Engineer: The target is a DinB-like domain-containing protein from Flavobacterium: MTNNFDTAALIAETNATYEGMEQLLLTIDSNLWDKNPAENSWSVGQVMEHILKANSGLKSLFAENIGETNRPADEKVPVIKSVFLDFSTKLDAPGFIIPTEKTHDKQQQLDKMKALKDGTLQLIGSSDLSKTCMGFELPVFGYLTRLEWILFTLFHAQRHTNQIKNIITVINK

The starting minibinder is: MSKEEIIKQLEESGPSTLRKLAKEAKEIENSDLSPEEKAKRIDKILEKAFLFLALYDDADPDEVFAYFLR

Folding the sequences together gives this model.
Amino acid sequence: MTNNFDTAALIAETNATYEGMEQLLLTIDSNLWDKNPAENSWSVGQVMEHILKANSGLKSLFAENIGETNRPADEKVPVIKSVFLDFSTKLDAPGFIIPTEKTHDKQQQLDKMKALKDGTLQLIGSSDLSKTCMGFELPVFGYLTRLEWILFTLFHAQRHTNQIKNIITVINK
Amino acid sequence: MSKEEIIKQLEESGPSTLRKLAKEAKEIENSDLSPEEKAKRIDKILEKAFLFLALYDDADPDEVFAYFLR
Repeated sequence: MTNNFDTAALIAETNATYEGMEQLLLTIDSNLWDKNPAENSWSVGQVMEHILKANSGLKSLFAENIGETNRPADEKVPVIKSVFLDFSTKLDAPGFIIPTEKTHDKQQQLDKMKALKDGTLQLIGSSDLSKTCMGFELPVFGYLTRLEWILFTLFHAQRHTNQIKNIITVINK
Repeated sequence: MSKEEIIKQLEESGPSTLRKLAKEAKEIENSDLSPEEKAKRIDKILEKAFLFLALYDDADPDEVFAYFLR
């Protein structure tokens, strides 16, 4: 990498994020995987389904409509981080969305998460992270660089790791 | 931009963002592309929707598809 950011630190954060979540998930009995902690609140299996579907979108964004970046490649990282990791803030999904799957396979989701981690590491190692992904413009944030999208997915997983910790305190009672 | 302004703008722009992705999917569906190419491109639009919905707590990823078909 020829950019000014620390690629080794990004690799370390990617590993820490997903391995930390794996360590937490391994503590949860498979019998509790699909137990909802309250009415209208996700089970561990539903949270994992959400993370896996969202974060696996990274690869196709990296593959198309890549543009030059006219700003620091990490410029939007602090604001993205604050949205995901200030746990006092909650942004509710539209109220017409209905939960989908009620049952999940713990080992299958753990295997998919390992594949997601490995895929993210592959993108880090094979991509110019200073480039901008022009395939999707987020409201508020605009177009993100590859670096910013990777960190977006890591902060997303970290927010849900905190959510899973809270679920565990309830479902083990 | 303040955190309060960010939250307000995300609340205001969420439905329009999903409608914009749905419009793109509809344009693909109505195009001259093969059924295989249509499915491939619609899958990419769904991936973008799931990435966007990462910003929201408790979003249901499988119901995003039903929303887009309306």

Analyst: Every structure and binding effect here is computed rather than measured.

Engineer: Is the L21F variant predicted to bind less well than the starting design?

Analyst: No, about as well. Leucine and phenylalanine at this helix 1 position both rest against target F136, so the ring seems to add little. L21 stays.

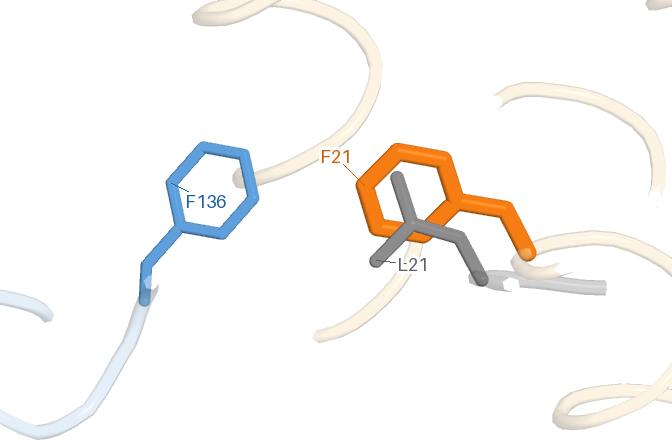
L21F beside target F136, with the old side chain gray, the new one orange and target residues blue. Here and below, any dashes link polar atoms that lie close in one sampled model; the text goes by what most predictions agree on, which may be fewer bonds.

Engineer: Is A54S a gain-of-affinity mutation?

Analyst: No, predicted affinity is essentially unchanged. In helix 2, serine keeps alanine's contacts with target F152 and H156, reaches F84 and hydrogen-bonds to H156. The cost of burying a hydroxyl may cancel those gains. Alanine stays.

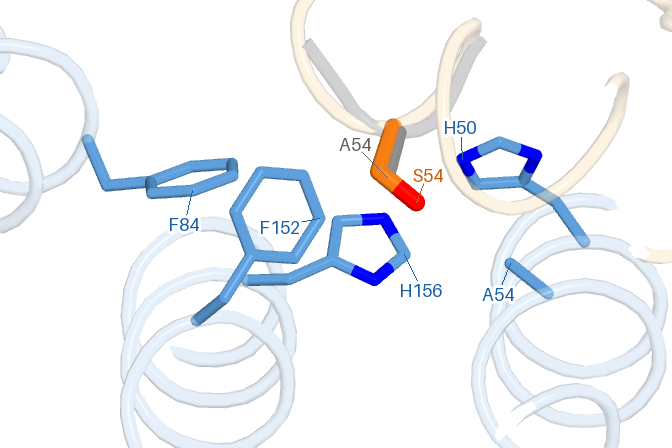
A54S among target F84, F152 and H156.

Engineer: How does Y56F look for binding?

Analyst: Promising: predicted binding improves. This loop residue still lies against target L91, D92 and A93 and now reaches P94, while binder E11 gains a hydrogen bond to the target's D92 backbone. The patch may prefer a less polar ring. This becomes the current lead.

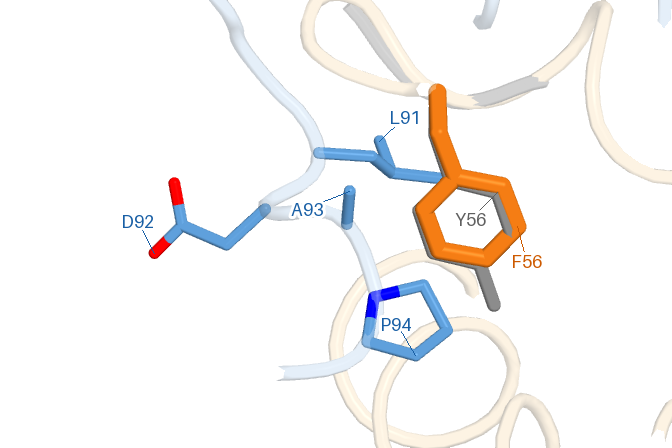
Y56F against target L91, D92, A93 and P94.

Engineer: Does G14Y leave binding intact?

Analyst: Yes, and it is predicted to improve it. Glycine in helix 1 only grazes target P94, whereas tyrosine covers A93 and P94, plausibly filling empty space. Binder F56 gives up P94, but binder T17 gains target P139. The current lead takes on G14Y.

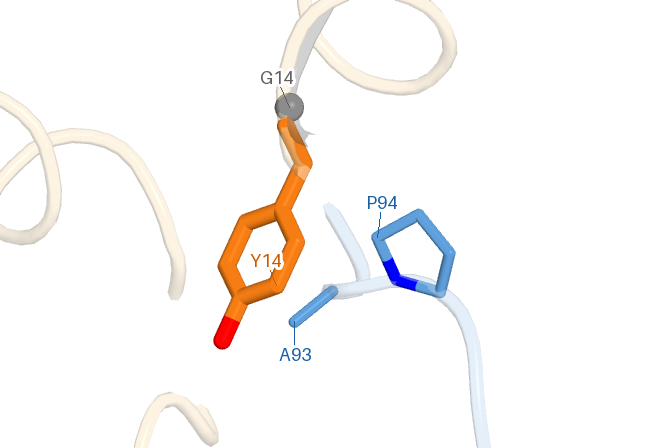
G14Y beside target A93 and P94.

Engineer: Would A54L likely compromise the binder's hold?

Analyst: Yes, the modelled hold weakens. Leucine retains target F152 and H156, touches the target's own A54 and adds a backbone hydrogen bond to H156. These contacts don't explain the loss, though crowding might. Alanine stays.

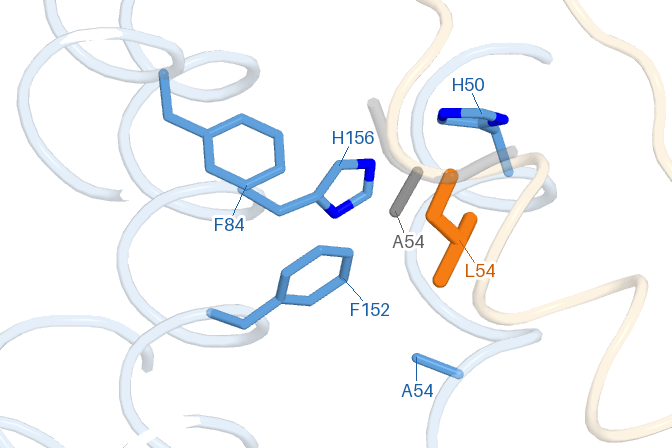
A54L among target A54, F152 and H156.

Engineer: Does A54N hurt or help binding?

Analyst: It hurts predicted binding badly. Asparagine keeps target F152 and H156, adds target A54 and F84, and hydrogen-bonds to target N55. Since serine is tolerated, the likely trouble is greater bulk combined with a buried amide. The current lead stands.

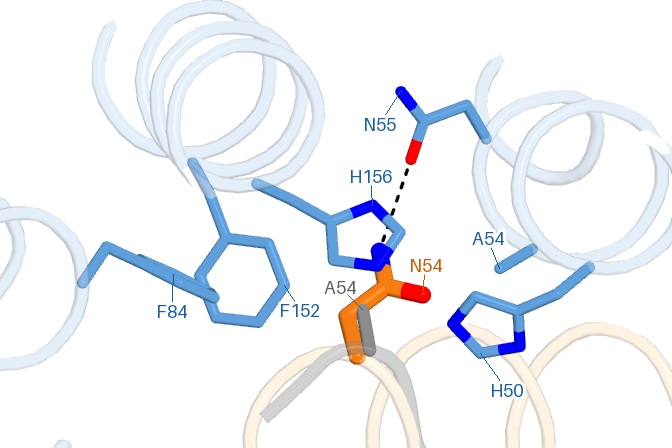
A54N among target A54, N55, F84, F152 and H156.

Engineer: Does the L55K variant bind less well than the current lead?

Analyst: Yes, far less well in the prediction, so L55 stays. This helix 2 leucine nestles among target F84, F141 and F152. The lysine variant cannot be placed reliably, so its contacts are unknown, but a charge probably suits that greasy pocket poorly.

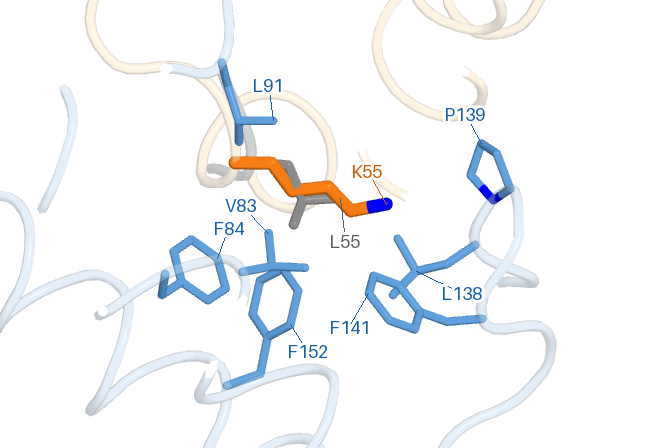
L55K with target residues including F84, F141 and F152.

Engineer: Does F56N gain affinity?

Analyst: No, it reduces computed affinity. Phenylalanine spans target L91, D92 and A93, while asparagine keeps only A93. A short polar group seems unable to replace the ring's broad surface, and F56 remains.

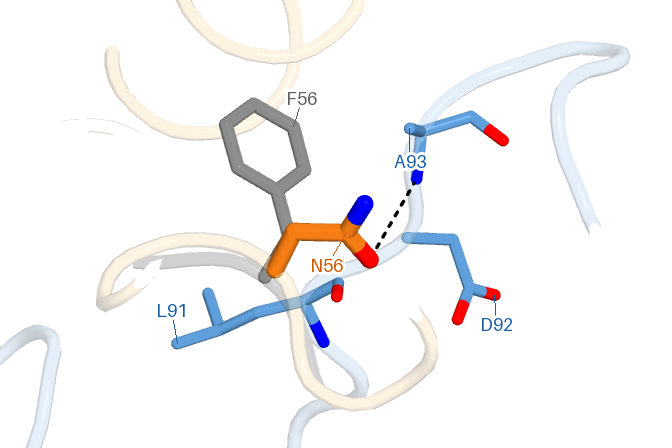
F56N beside target L91, D92 and A93.

Engineer: How does binding look with D58T?

Analyst: Promising, with better binding predicted. The loop aspartate sits near target D92, another negative charge. Threonine removes that pairing, hydrogen-bonds to the target's A93 backbone and touches its I98. Elsewhere, the binder's F56 backbone bonds to target H50, and binder D60 forms a salt bridge with target K102. Both reduced repulsion and new contacts may contribute. D58T joins the current lead.

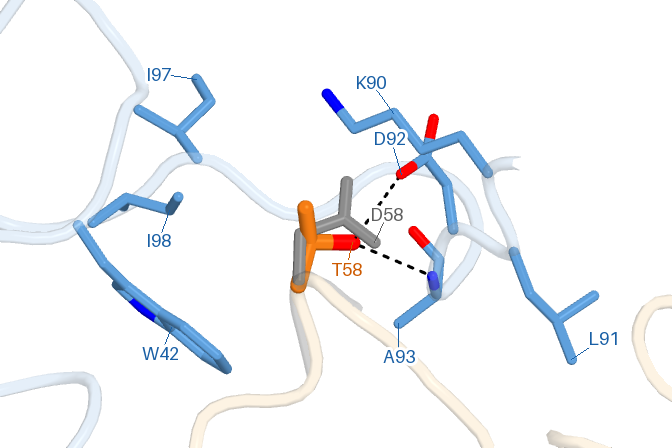
D58T near target D92, A93 and I98.

Engineer: Does T58G leave binding intact?

Analyst: No, it impairs modelled binding. Glycine loses the bond to target A93 and the contact with I98, and merely brushes W42. It is uncharged too, so threonine apparently offers more than charge removal, perhaps including a steadier loop. T58 stays.

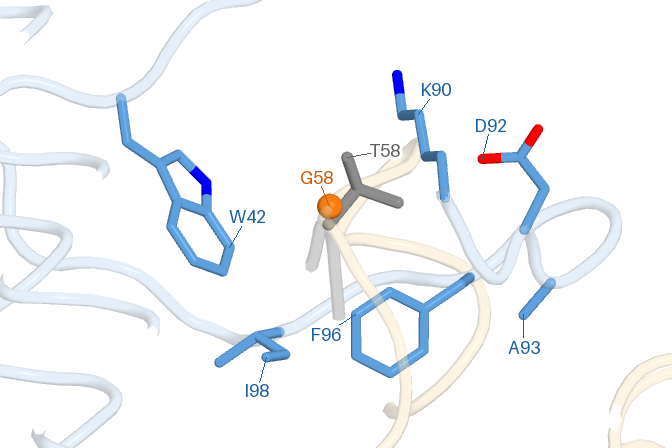
T58G near target W42, A93 and I98.

Engineer: Would F52E be likely to loosen the binder's hold?

Analyst: Yes, the expected loss is large. In helix 2, phenylalanine lies across target F136, L138 and P139. Glutamate loses L138 and brings a charge to a nonpolar surface, where shedding water is probably costly. Binder T58 also loses its bond to target A93. F52 is retained.

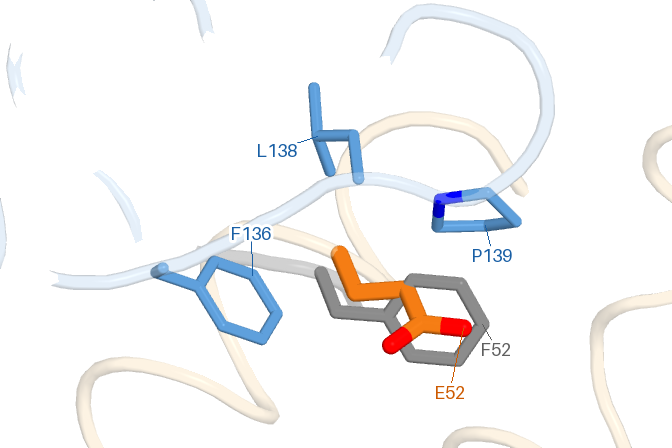
F52E against target F136, L138 and P139.

Engineer: Say whether D57N hurts or helps.

Analyst: It hurts predicted binding. The loop aspartate forms a salt bridge with target R159. Asparagine keeps the backbone pairing with target L91 and gains a hydrogen bond to D92, but loses the bridge, and neighbouring loop bonds to target H50 and A93 disappear. The charge probably anchors this loop, and D57 stays.

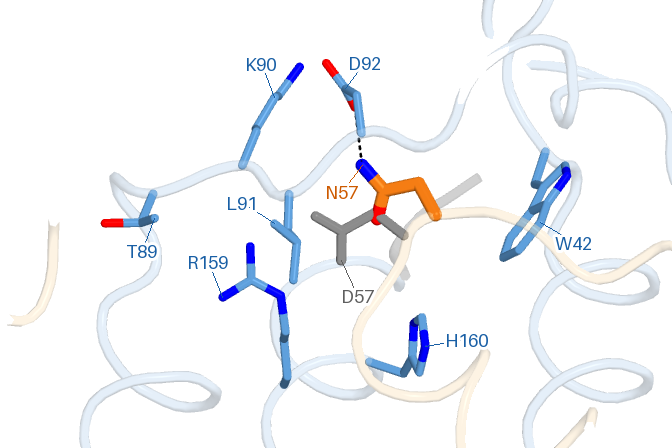
D57N among target L91, D92 and R159.

Engineer: With T58 now in place, does an A54L variant bind less well than the current lead?

Analyst: Yes, predicted binding is far weaker in this round. Leucine again adds target A54 to alanine's contacts with F152 and H156, while binder F56 loses its backbone bond to target H50. Extra contact evidently need not mean better fit; the site probably lacks room. Alanine remains.

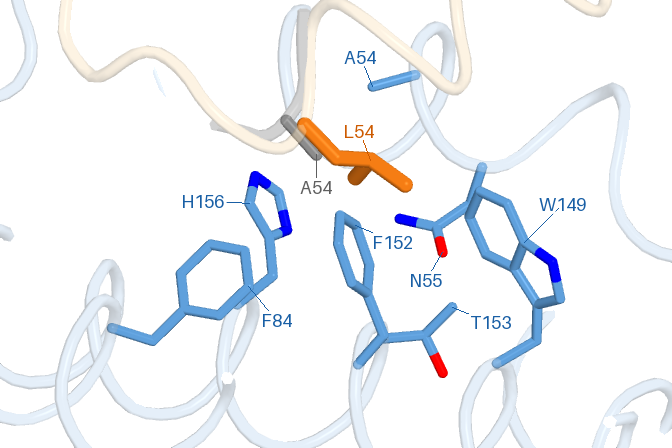
A54L with target A54, W149, F152 and H156.

Engineer: Is K3A a mutation that raises affinity?

Analyst: No, computed affinity falls. Lysine near the start of helix 1 touches target D86 and forms a salt bridge with it, whereas alanine only skims S82. Binder I6 gains target V79 and V83, apparently too little to compensate. K3 stays.

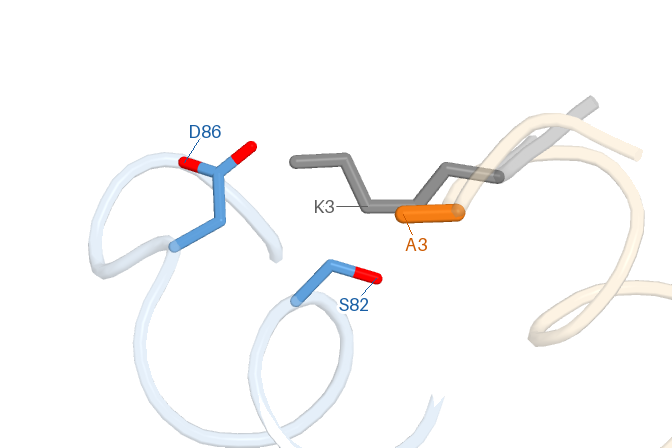
K3A near target S82 and D86.

Engineer: And how does L53I look for binding?

Analyst: Promising: modelled binding improves. Leucine in helix 2 hardly reaches target H50, while isoleucine settles against it, although binder F56 loses its backbone bond there. Branching closer to the backbone may put the same bulk in a more useful place. L53I is kept.

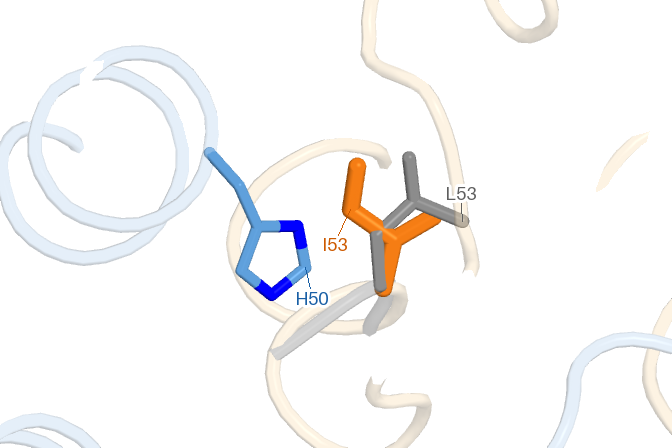
L53I beside target H50.

Engineer: Which design is best overall?

Analyst: G14Y+L53I+Y56F+D58T, with a confidently modelled interface and far better predicted binding than the start: MSKEEIIKQLEESYPSTLRKLAKEAKEIENSDLSPEEKAKRIDKILEKAFLFIALFDTADPDEVFAYFLR

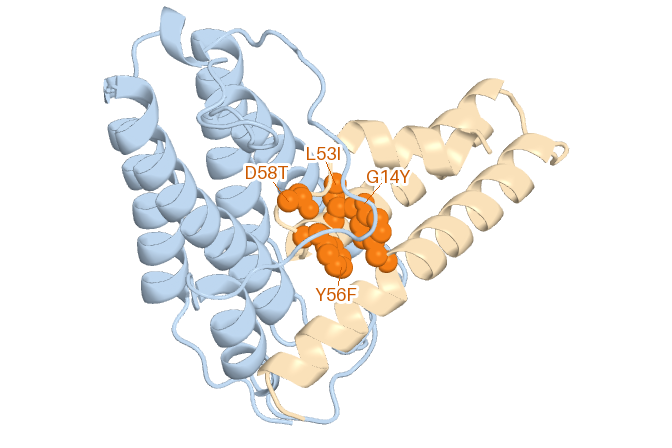
The final complex, with the target pale blue, the binder pale orange and side chains that differ from the start as orange spheres.

Engineer: What does this target want from a binder?

Analyst: The predictions favor a hydrophobic centre, with binder F52 on target F136, L138 and P139, and binder L55 among target F84, F141 and F152. Alongside, they prefer isoleucine at binder position 53 against target H50, and a small alanine or serine at 54. Around target A93, they favor the rings of binder Y14 and F56 and the hydrogen bond from binder T58. They also favor keeping the salt bridges from binder K3 to target D86 and binder D57 to target R159.

In the binder, they argue against charge at 52 or 55, bulk at 54, a short polar residue at 56, and aspartate or glycine at 58.